Q: How does a nanobody grip a patch where greasy strands sit beside a cluster of acidic loops? The target is the peptidase C-terminal archaeal/bacterial domain-containing protein from Crocosphaera watsonii, perhaps one domain of it.
Target sequence: MGVLDKISNGGYRPSHDPVVNSLRDDSYRNGSISLDSGESYAIIGVCDEDCHDLDLHLYDGNGHLVDSDTSSDDTPIVQVSPRWSGSFRVKVSMPGCSDSPCYYGIGVFSR
Starting nanobody: QVQLVESGGGLVQPGGSLRLSCVASGFLSRDYVMNWFRQAPGKEREFVAGVFVILGATYYADSVKGRFTVSRDDAKNTVYLQMNSLKPEDTGVYYCKRKELGSRTELWGQGTQVTVSS

The two are predicted to dock like this:
Amino acid sequence: MGVLDKISNGGYRPSHDPVVNSLRDDSYRNGSISLDSGESYAIIGVCDEDCHDLDLHLYDGNGHLVDSDTSSDDTPIVQVSPRWSGSFRVKVSMPGCSDSPCYYGIGVFSR
Amino acid sequence: QVQLVESGGGLVQPGGSLRLSCVASGFLSRDYVMNWFRQAPGKEREFVAGVFVILGATYYADSVKGRFTVSRDDAKNTVYLQMNSLKPEDTGVYYCKRKELGSRTELWGQGTQVTVSS
């Protein structure tokens, strides 16, 4: 069962436009995302054919780590059910990109 | 055996259009990345456009943004590259490449020639 099927079976639906960008090998980028209380979110990363390791860290508005996925696969997933609405920080890290730069995508789903 | 076959190339005048197809045969999941590359004679192969199928998100090299569009027909296991406003510098052999997420298997097509000349 693929990642998309797991998201759909969990009742998640897209809640934000996907983000697509690129990173060099062994680099990172921070982005912000507005999340609403009363929702549960799943945030997934994917990367292109030259990328073999992509990490996600999710921080709340106070800078506290909420969730992370630093496994050595190319489809990290982090989750949160915010206690308050506000801006969260998503750090995307690319420790494994064999032909820099590599493209990556971020999908945000809610239920 | 999983295979990719490109088609739709040809000779076209500057400003013209072509639509390339990349058809996959064999086992198919929706967890994949598909990229289009091109290679002109005597040059390095270069990235053109791609799609993260799981997100429905497309991305493009700067040289083709606004002129090329990637689309899909999942029932036919096909990814398309619509090329509009073609320029001589778009000439080359176009390849599709598929990477299955969660697998180390990469698949390349055989290529289809695109020639933009007056």

A: It needs nonpolar side chains for the strands and polar or positive ones for the acids. In the starting model, the binder's Phe52 and Leu55 (CDR2) cover target residues including Val20, Val46 and Tyr103, while its Lys99 (CDR3) pairs with the target's Asp74. Binder numbers simply count along the chain. Structures and outcomes here are all computed; no experiment has tested them.

Q: Can I order F52P with L101F, in CDR2 and CDR3, without worrying about losing binding?

A: No, predicted binding likely drops, and by a lot, so the reference stays. Phe52 packs against Val20, Val46, Cys47, Asp48, Tyr103, Tyr104 and Gly105, and Leu101 against Thr75. The variant has no reliable modelled pose, so its contacts can't be read. Proline's small, rigid ring probably can't replace that broad aromatic surface, though L101F may contribute.

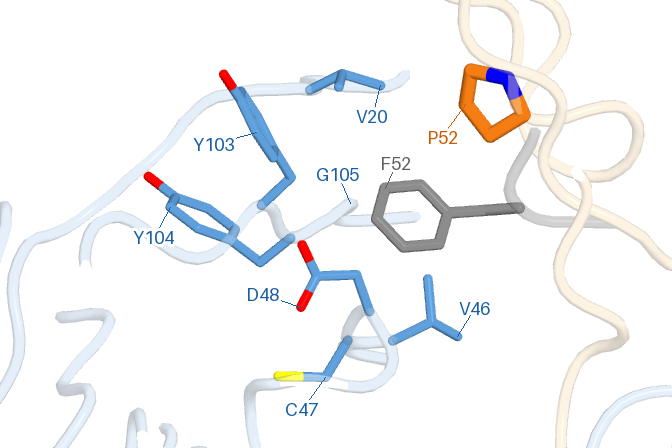
F52P in close-up, with the old side chain gray, the new one orange and target residues blue, including Val46, Tyr103 and Tyr104. Here and below, any dashes link polar atoms that lie close in one sampled model; the text follows the consensus of the predictions, so the two can differ.

Q: I need a binder at least as good as the reference. Does L101Y plus E106R, both in CDR3, clear that bar?

A: Yes, and it is predicted to surpass it; this variant becomes the reference. Leu101 touches only Thr75, whereas Tyr101 also reaches Val46 and Asp74 and hydrogen-bonds to the backbone of Cys47. Glu106 sits near the target's Glu49; Arg106 packs there and bonds to its backbone. Swapping a like charge for an opposite one plausibly helps, but the two mutations' shares can't be separated.

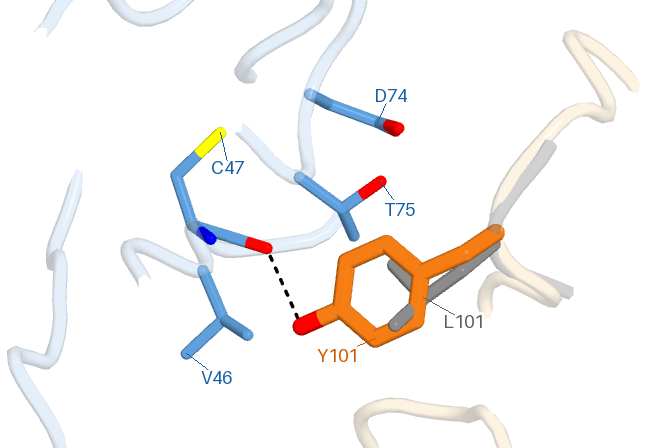
L101Y beside target residues Val46, Cys47, Asp74 and Thr75.

Q: What happens to binding if we go with R30P in CDR1 and Y59N in CDR2?

A: It gets much weaker, by prediction, and the reference is kept. Arg30 packs on Leu4 and forms a salt bridge with Asp5; Pro30 has no steady contact. Tyr59 packs on Val20 and Tyr103, but Asn59 keeps only Val20. Losing a charge and an aromatic ring together is a likely cause.

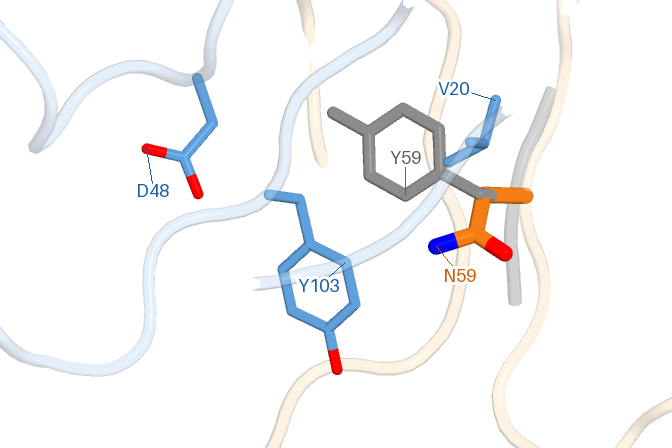
Y59N near target residues Val20, Asp48 and Tyr103.

Q: Rate F52V with R104S, in CDR2 and CDR3, as a modification to the binder's binding.

A: Harmful, most likely, and severely so; the reference is unchanged. Arg104 has no steady target contact to lose, while Phe52 has its wide strand contact. The model can't place the variant dependably. Valine is nonpolar but much smaller than phenylalanine, which may leave that surface poorly covered.

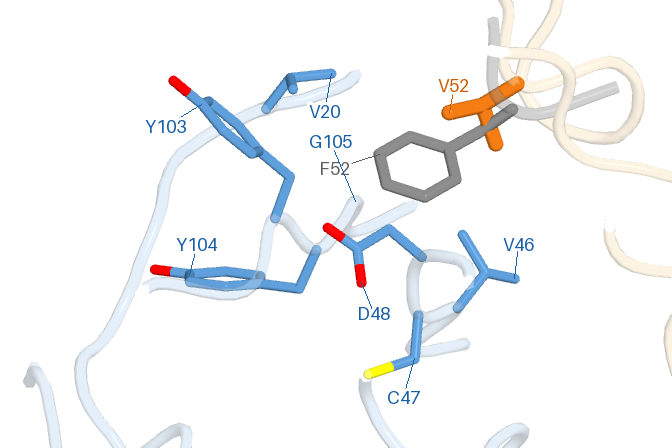
F52V against target residues including Val20, Val46, Tyr103 and Tyr104.

Q: Can I order M34V in CDR1 with R104G in CDR3 without worrying about losing binding?

A: Yes, binding should improve, according to the model, and this variant becomes the reference. Neither position steadily touches the target before or after. Elsewhere, Asn35 gains a hydrogen bond to Asp48 and Arg45 a salt bridge with Asp99, while Asp31 stops packing on Val3. These shifts don't settle why the variant ranks better, or which mutation matters.

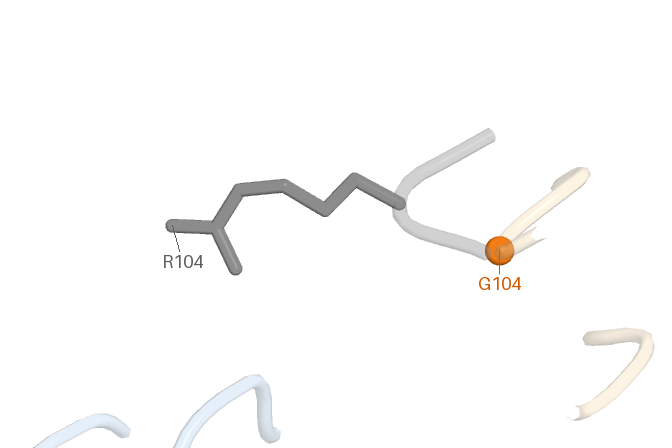
R104G, with the old binder laid onto the new pose and no target residue close enough to draw.

Q: I need at least the reference's binding. Does D31Q, I54D, Y59K and R106K, spanning all three CDRs, clear that bar?

A: No, it is predicted to fall far short, and the reference remains. The binding pose shifts. Gln31 keeps one of Asp31's two backbone hydrogen bonds, to Val3 but not Leu4. Asp54 replaces a nonpolar side chain beside Val3, Leu4, Ile44 and Val46, a poor polarity match. Lys59 still packs on Val20 and Tyr103, but Lys106 loses Arg106's bonds to the backbone of Glu49 and Cys51. The blame can't be divided.

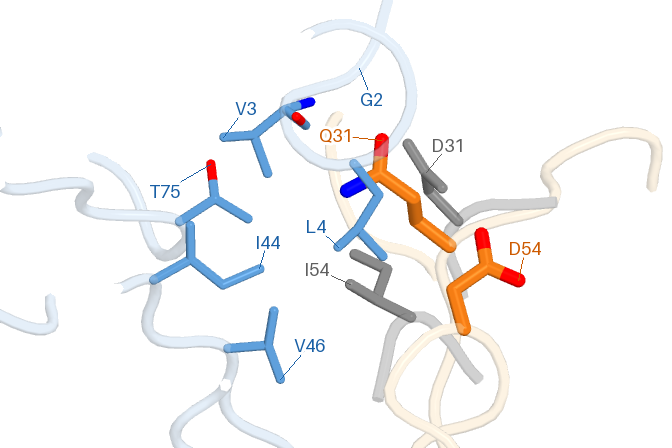
D31Q and I54D near target residues including Val3, Leu4, Ile44 and Val46.

Q: What happens to binding if we go with Y59H in CDR2 and K99R in CDR3?

A: It weakens greatly in the predictions, so the reference stands. His59 still packs on Val20 and Tyr103. Arg99 keeps the salt bridge with Asp74 and bonds to the backbone of Asp48 and Cys51, but loses the one to Cys47. Asn35 also loses its bond to Asp48. Keeping the positive charge is evidently not enough here, though the contacts don't fully explain so large a drop.

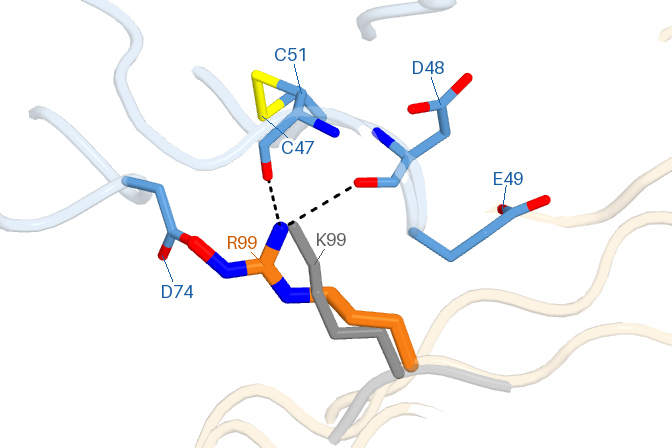
K99R among target residues Cys47, Asp48, Glu49, Cys51 and Asp74.

Q: Rate D31Y and N35S in CDR1, with L55I and Y59I in CDR2.

A: Harmful, most likely, by a wide margin; the reference holds. Tyr31 gives up the backbone bonds to Val3 and Leu4 for bonds to Asp5 and Ser8. Ser35 still bonds to Glu49 but loses Asp48. Ile55 drops Ile44 and picks up Gly107, and Ile59 keeps Tyr59's contacts. Serine's shorter side chain may reach less, but no single mutation can be singled out.

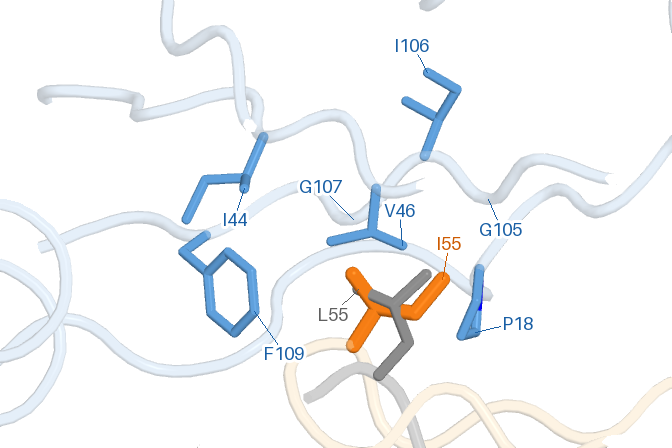
L55I beside target residues including Pro18, Ile44, Val46 and Ile106.

Q: Can I order K97H with K99W, both in CDR3, without worrying about losing binding?

A: No, binding likely drops sharply in the model's view, and the reference is retained. Lys97 has a salt bridge with Asp50, and Lys99 has one with Asp74 plus bonds to the backbone of Cys47, Asp48 and Cys51. His97 keeps only packing on Glu49; Trp99 packs on Asp48 and Glu49. Giving up two lysine charges among acids is a likely reason.

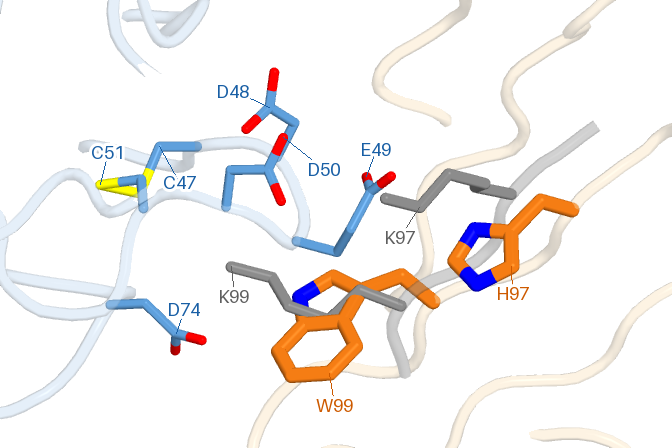
K99W and K97H among target residues including Asp48, Glu49, Asp50 and Asp74.

Q: I need a match for the reference or better. Does R30Y with V33I, both in CDR1, clear that bar?

A: No, it falls well short in the predictions, leaving the reference in place. Tyr30 loses Arg30's salt bridge with Asp5 and hardly meets that residue. Ile33 still packs on Asp48, as Val33 does. Asn35 also loses its bond to Asp48. The missing positive charge may matter, but V33I isn't cleared by its preserved contact.

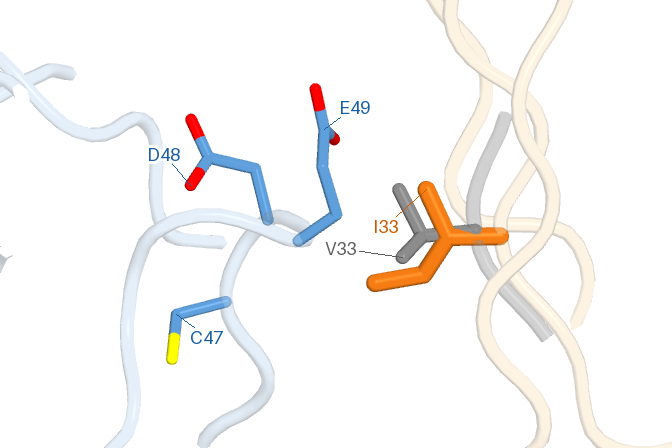
V33I next to target residues Cys47, Asp48 and Glu49.

Q: What happens to binding if we go with V34T in CDR1 and R106I in CDR3?

A: Nothing much; it's predicted to be roughly unchanged, and the reference is not replaced. Thr34 only grazes Glu49. Ile106 loses Arg106's bonds to the backbone of Glu49 and Cys51, and Arg30 loses its salt bridge with Asp5. Those polar contacts may count for little here, unless V34T offsets their loss.

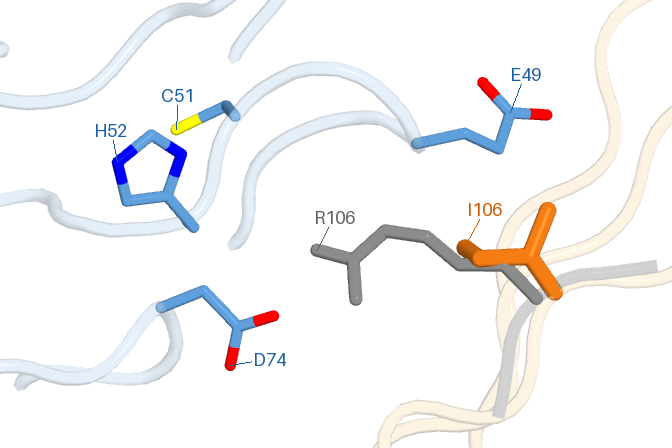
R106I near target residues Glu49, Cys51, His52 and Asp74.

Q: Rate F52N and Y59F in CDR2, with Y101T and R106S in CDR3.

A: Harmful, most likely, and strongly so; the reference stays. The variant has no trustworthy pose. At risk are Phe52's broad packing, Tyr59's contact with Val20 and Tyr103, and Tyr101's with Val46, Asp74 and Thr75. Polar Asn52 is probably a poor match for the strands, but four mutations share the result.

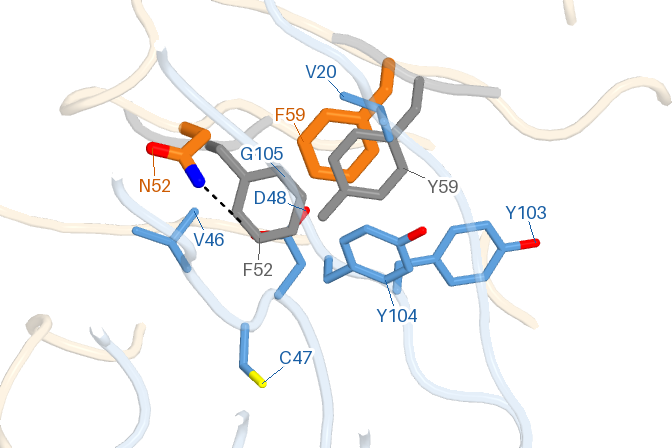
F52N and Y59F near target residues including Val20, Val46 and Tyr103.

Q: Can I order D31G, F52L, L55S and K99S, across the three CDRs, without worrying about losing binding?

A: No, a large drop is predicted, and the reference carries on. Again the pose is unreliable. The reference uses Asp31 on the backbone of Val3 and Leu4, Phe52 and Leu55 on the strands, and Lys99 on Asp74. The new side chains are all smaller, and Ser99 lacks the charge, so lost contact is a reasonable inference.

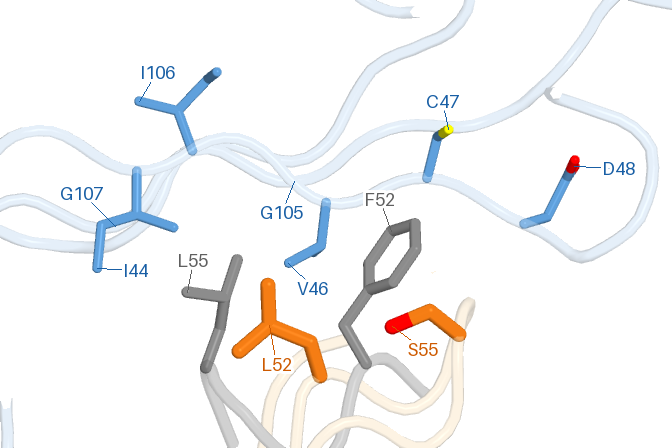
F52L and L55S over target residues including Ile44, Val46 and Ile106.

Q: I need the reference's binding or better. Does V33K and N35M in CDR1, with F52Q and Y59V in CDR2, clear that bar?

A: No, it is expected to fall far short, so the reference is kept. Val33 packs on Asp48, and Asn35 hydrogen-bonds to Asp48 and Glu49. No confident placement shows what replaces these. Met35 can't offer asparagine's side-chain hydrogen bonds, and Gln52 is polar where Phe52 meets nonpolar strands; either could contribute.

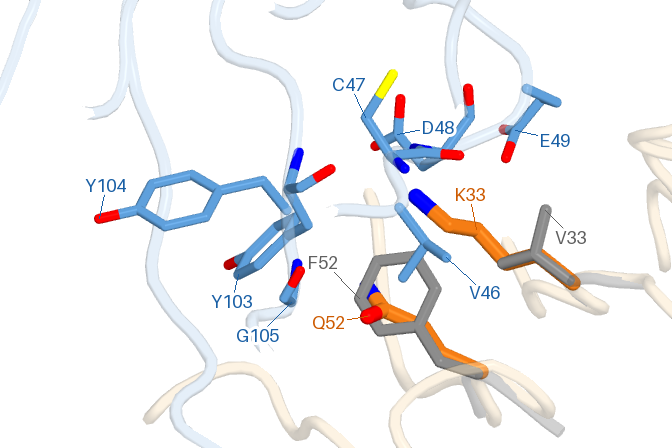
F52Q and V33K, laid onto the earlier design's pose, near target residues including Val46, Asp48 and Tyr103.

Q: What happens to binding if we go with R30W and N35D in CDR1, Y59M in CDR2 and R106N in CDR3?

A: It becomes much weaker, the model predicts, and the reference survives. Asp35 places a negative charge close to Asp48 and Glu49, where repulsion is likely. Trp30 packs on Leu4 but loses the salt bridge with Asp5. Met59 keeps Val20 and Tyr103, while Asn106 barely meets Glu49. Lys97 gains a salt bridge with Glu49, evidently without rescuing the variant.

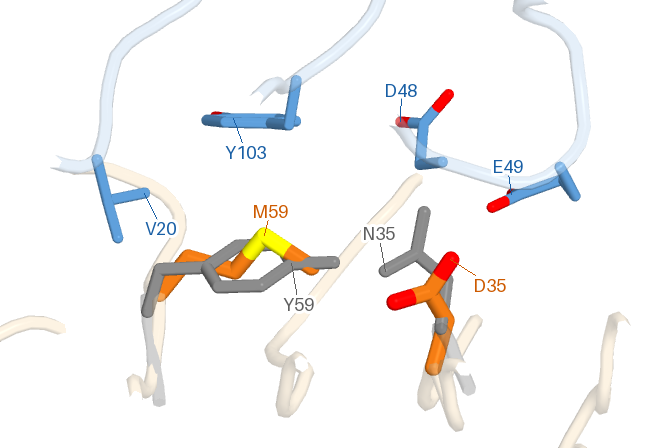
Y59M and N35D near target residues Val20, Asp48, Glu49 and Tyr103.

Q: Rate N35D in CDR1, Y59L in CDR2, and Y101F and R106K in CDR3.

A: Harmful, most likely, with a large predicted loss; the reference is untouched. The pose is too uncertain to show new contacts. Asp35 would again put negative charge near acids. Phe101 lacks the hydroxyl of Tyr101, which bonds to the backbone of Cys47 in the reference. Either might hurt, but the trial doesn't separate them.

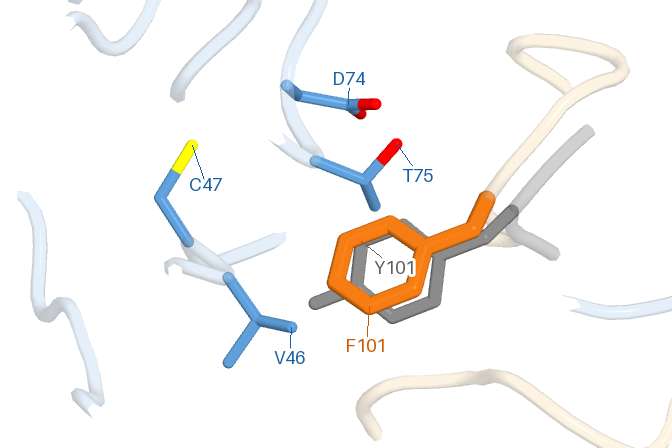
Y101F, laid onto the earlier design's pose, near target residues Val46, Cys47, Asp74 and Thr75.

Q: Can I order L28T and D31E in CDR1, G56N in CDR2 and E100D in CDR3 without worrying about losing binding?

A: Yes, binding should improve, by prediction, and this variant becomes the reference. Glu31 keeps Asp31's bonds to the backbone of Val3 and Leu4 and its packing on Gly2, and adds packing on Val3 and Leu4. Its longer side chain may explain that extra reach. Positions 28, 56 and 100 have no steady target contact before or after, yet their effects aren't isolated.

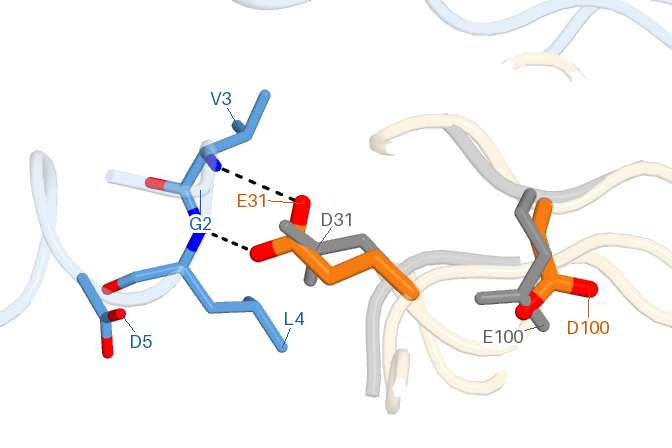
D31E and E100D near target residues Gly2, Val3, Leu4 and Asp5.

Q: So which design is best overall?

A: That one, predicted to be far better than the start. It carries L28T, D31E, M34V, G56N, E100D, L101Y, R104G and E106R.
Final nanobody: QVQLVESGGGLVQPGGSLRLSCVASGFTSREYVVNWFRQAPGKEREFVAGVFVILNATYYADSVKGRFTVSRDDAKNTVYLQMNSLKPEDTGVYYCKRKDYGSGTRLWGQGTQVTVSS

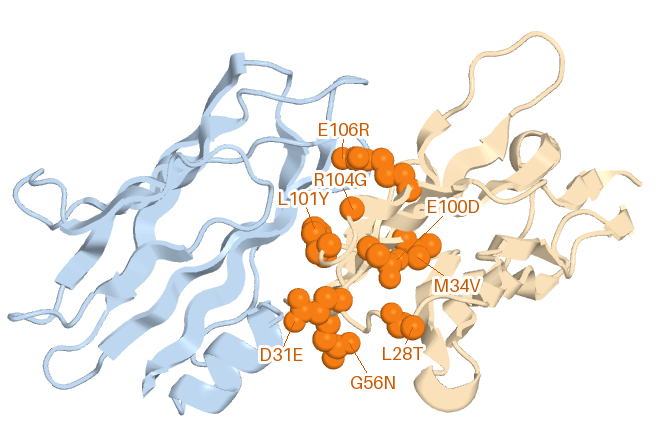
The whole final complex, target pale blue and binder pale orange, with side chains that differ from the start as orange spheres.

Q: What does this target want from a binder?

A: The predictions favor a nonpolar center with polar, charged edges. Keep Phe52: proline, valine, asparagine, leucine and glutamine all appear in much weaker variants. Keep Leu55 on the strands and a nonpolar residue at 54. Tyr59 also looks worth keeping, although several poor variants preserve its contacts.

Around the acids, the predictions favor Lys97, Lys99 and Asn35. Even arginine at 99 appears in a poor variant, and aspartate at 35 invites repulsion. Tyr101 suits the edge by combining an aromatic ring with a hydrogen bond. At 31, an acidic side chain reaches the backbone of Val3 and Leu4, and glutamate appears in the best design. Arg30 can pair with Asp5, but that contact and Arg106's bonds are both missing from a variant predicted to hold steady, so they look less essential.

Avoid shrinking the aromatic center, placing polar groups against the strands, or stripping positive charge from the acidic side. Every trial combines mutations, so these are leanings, not isolated effects.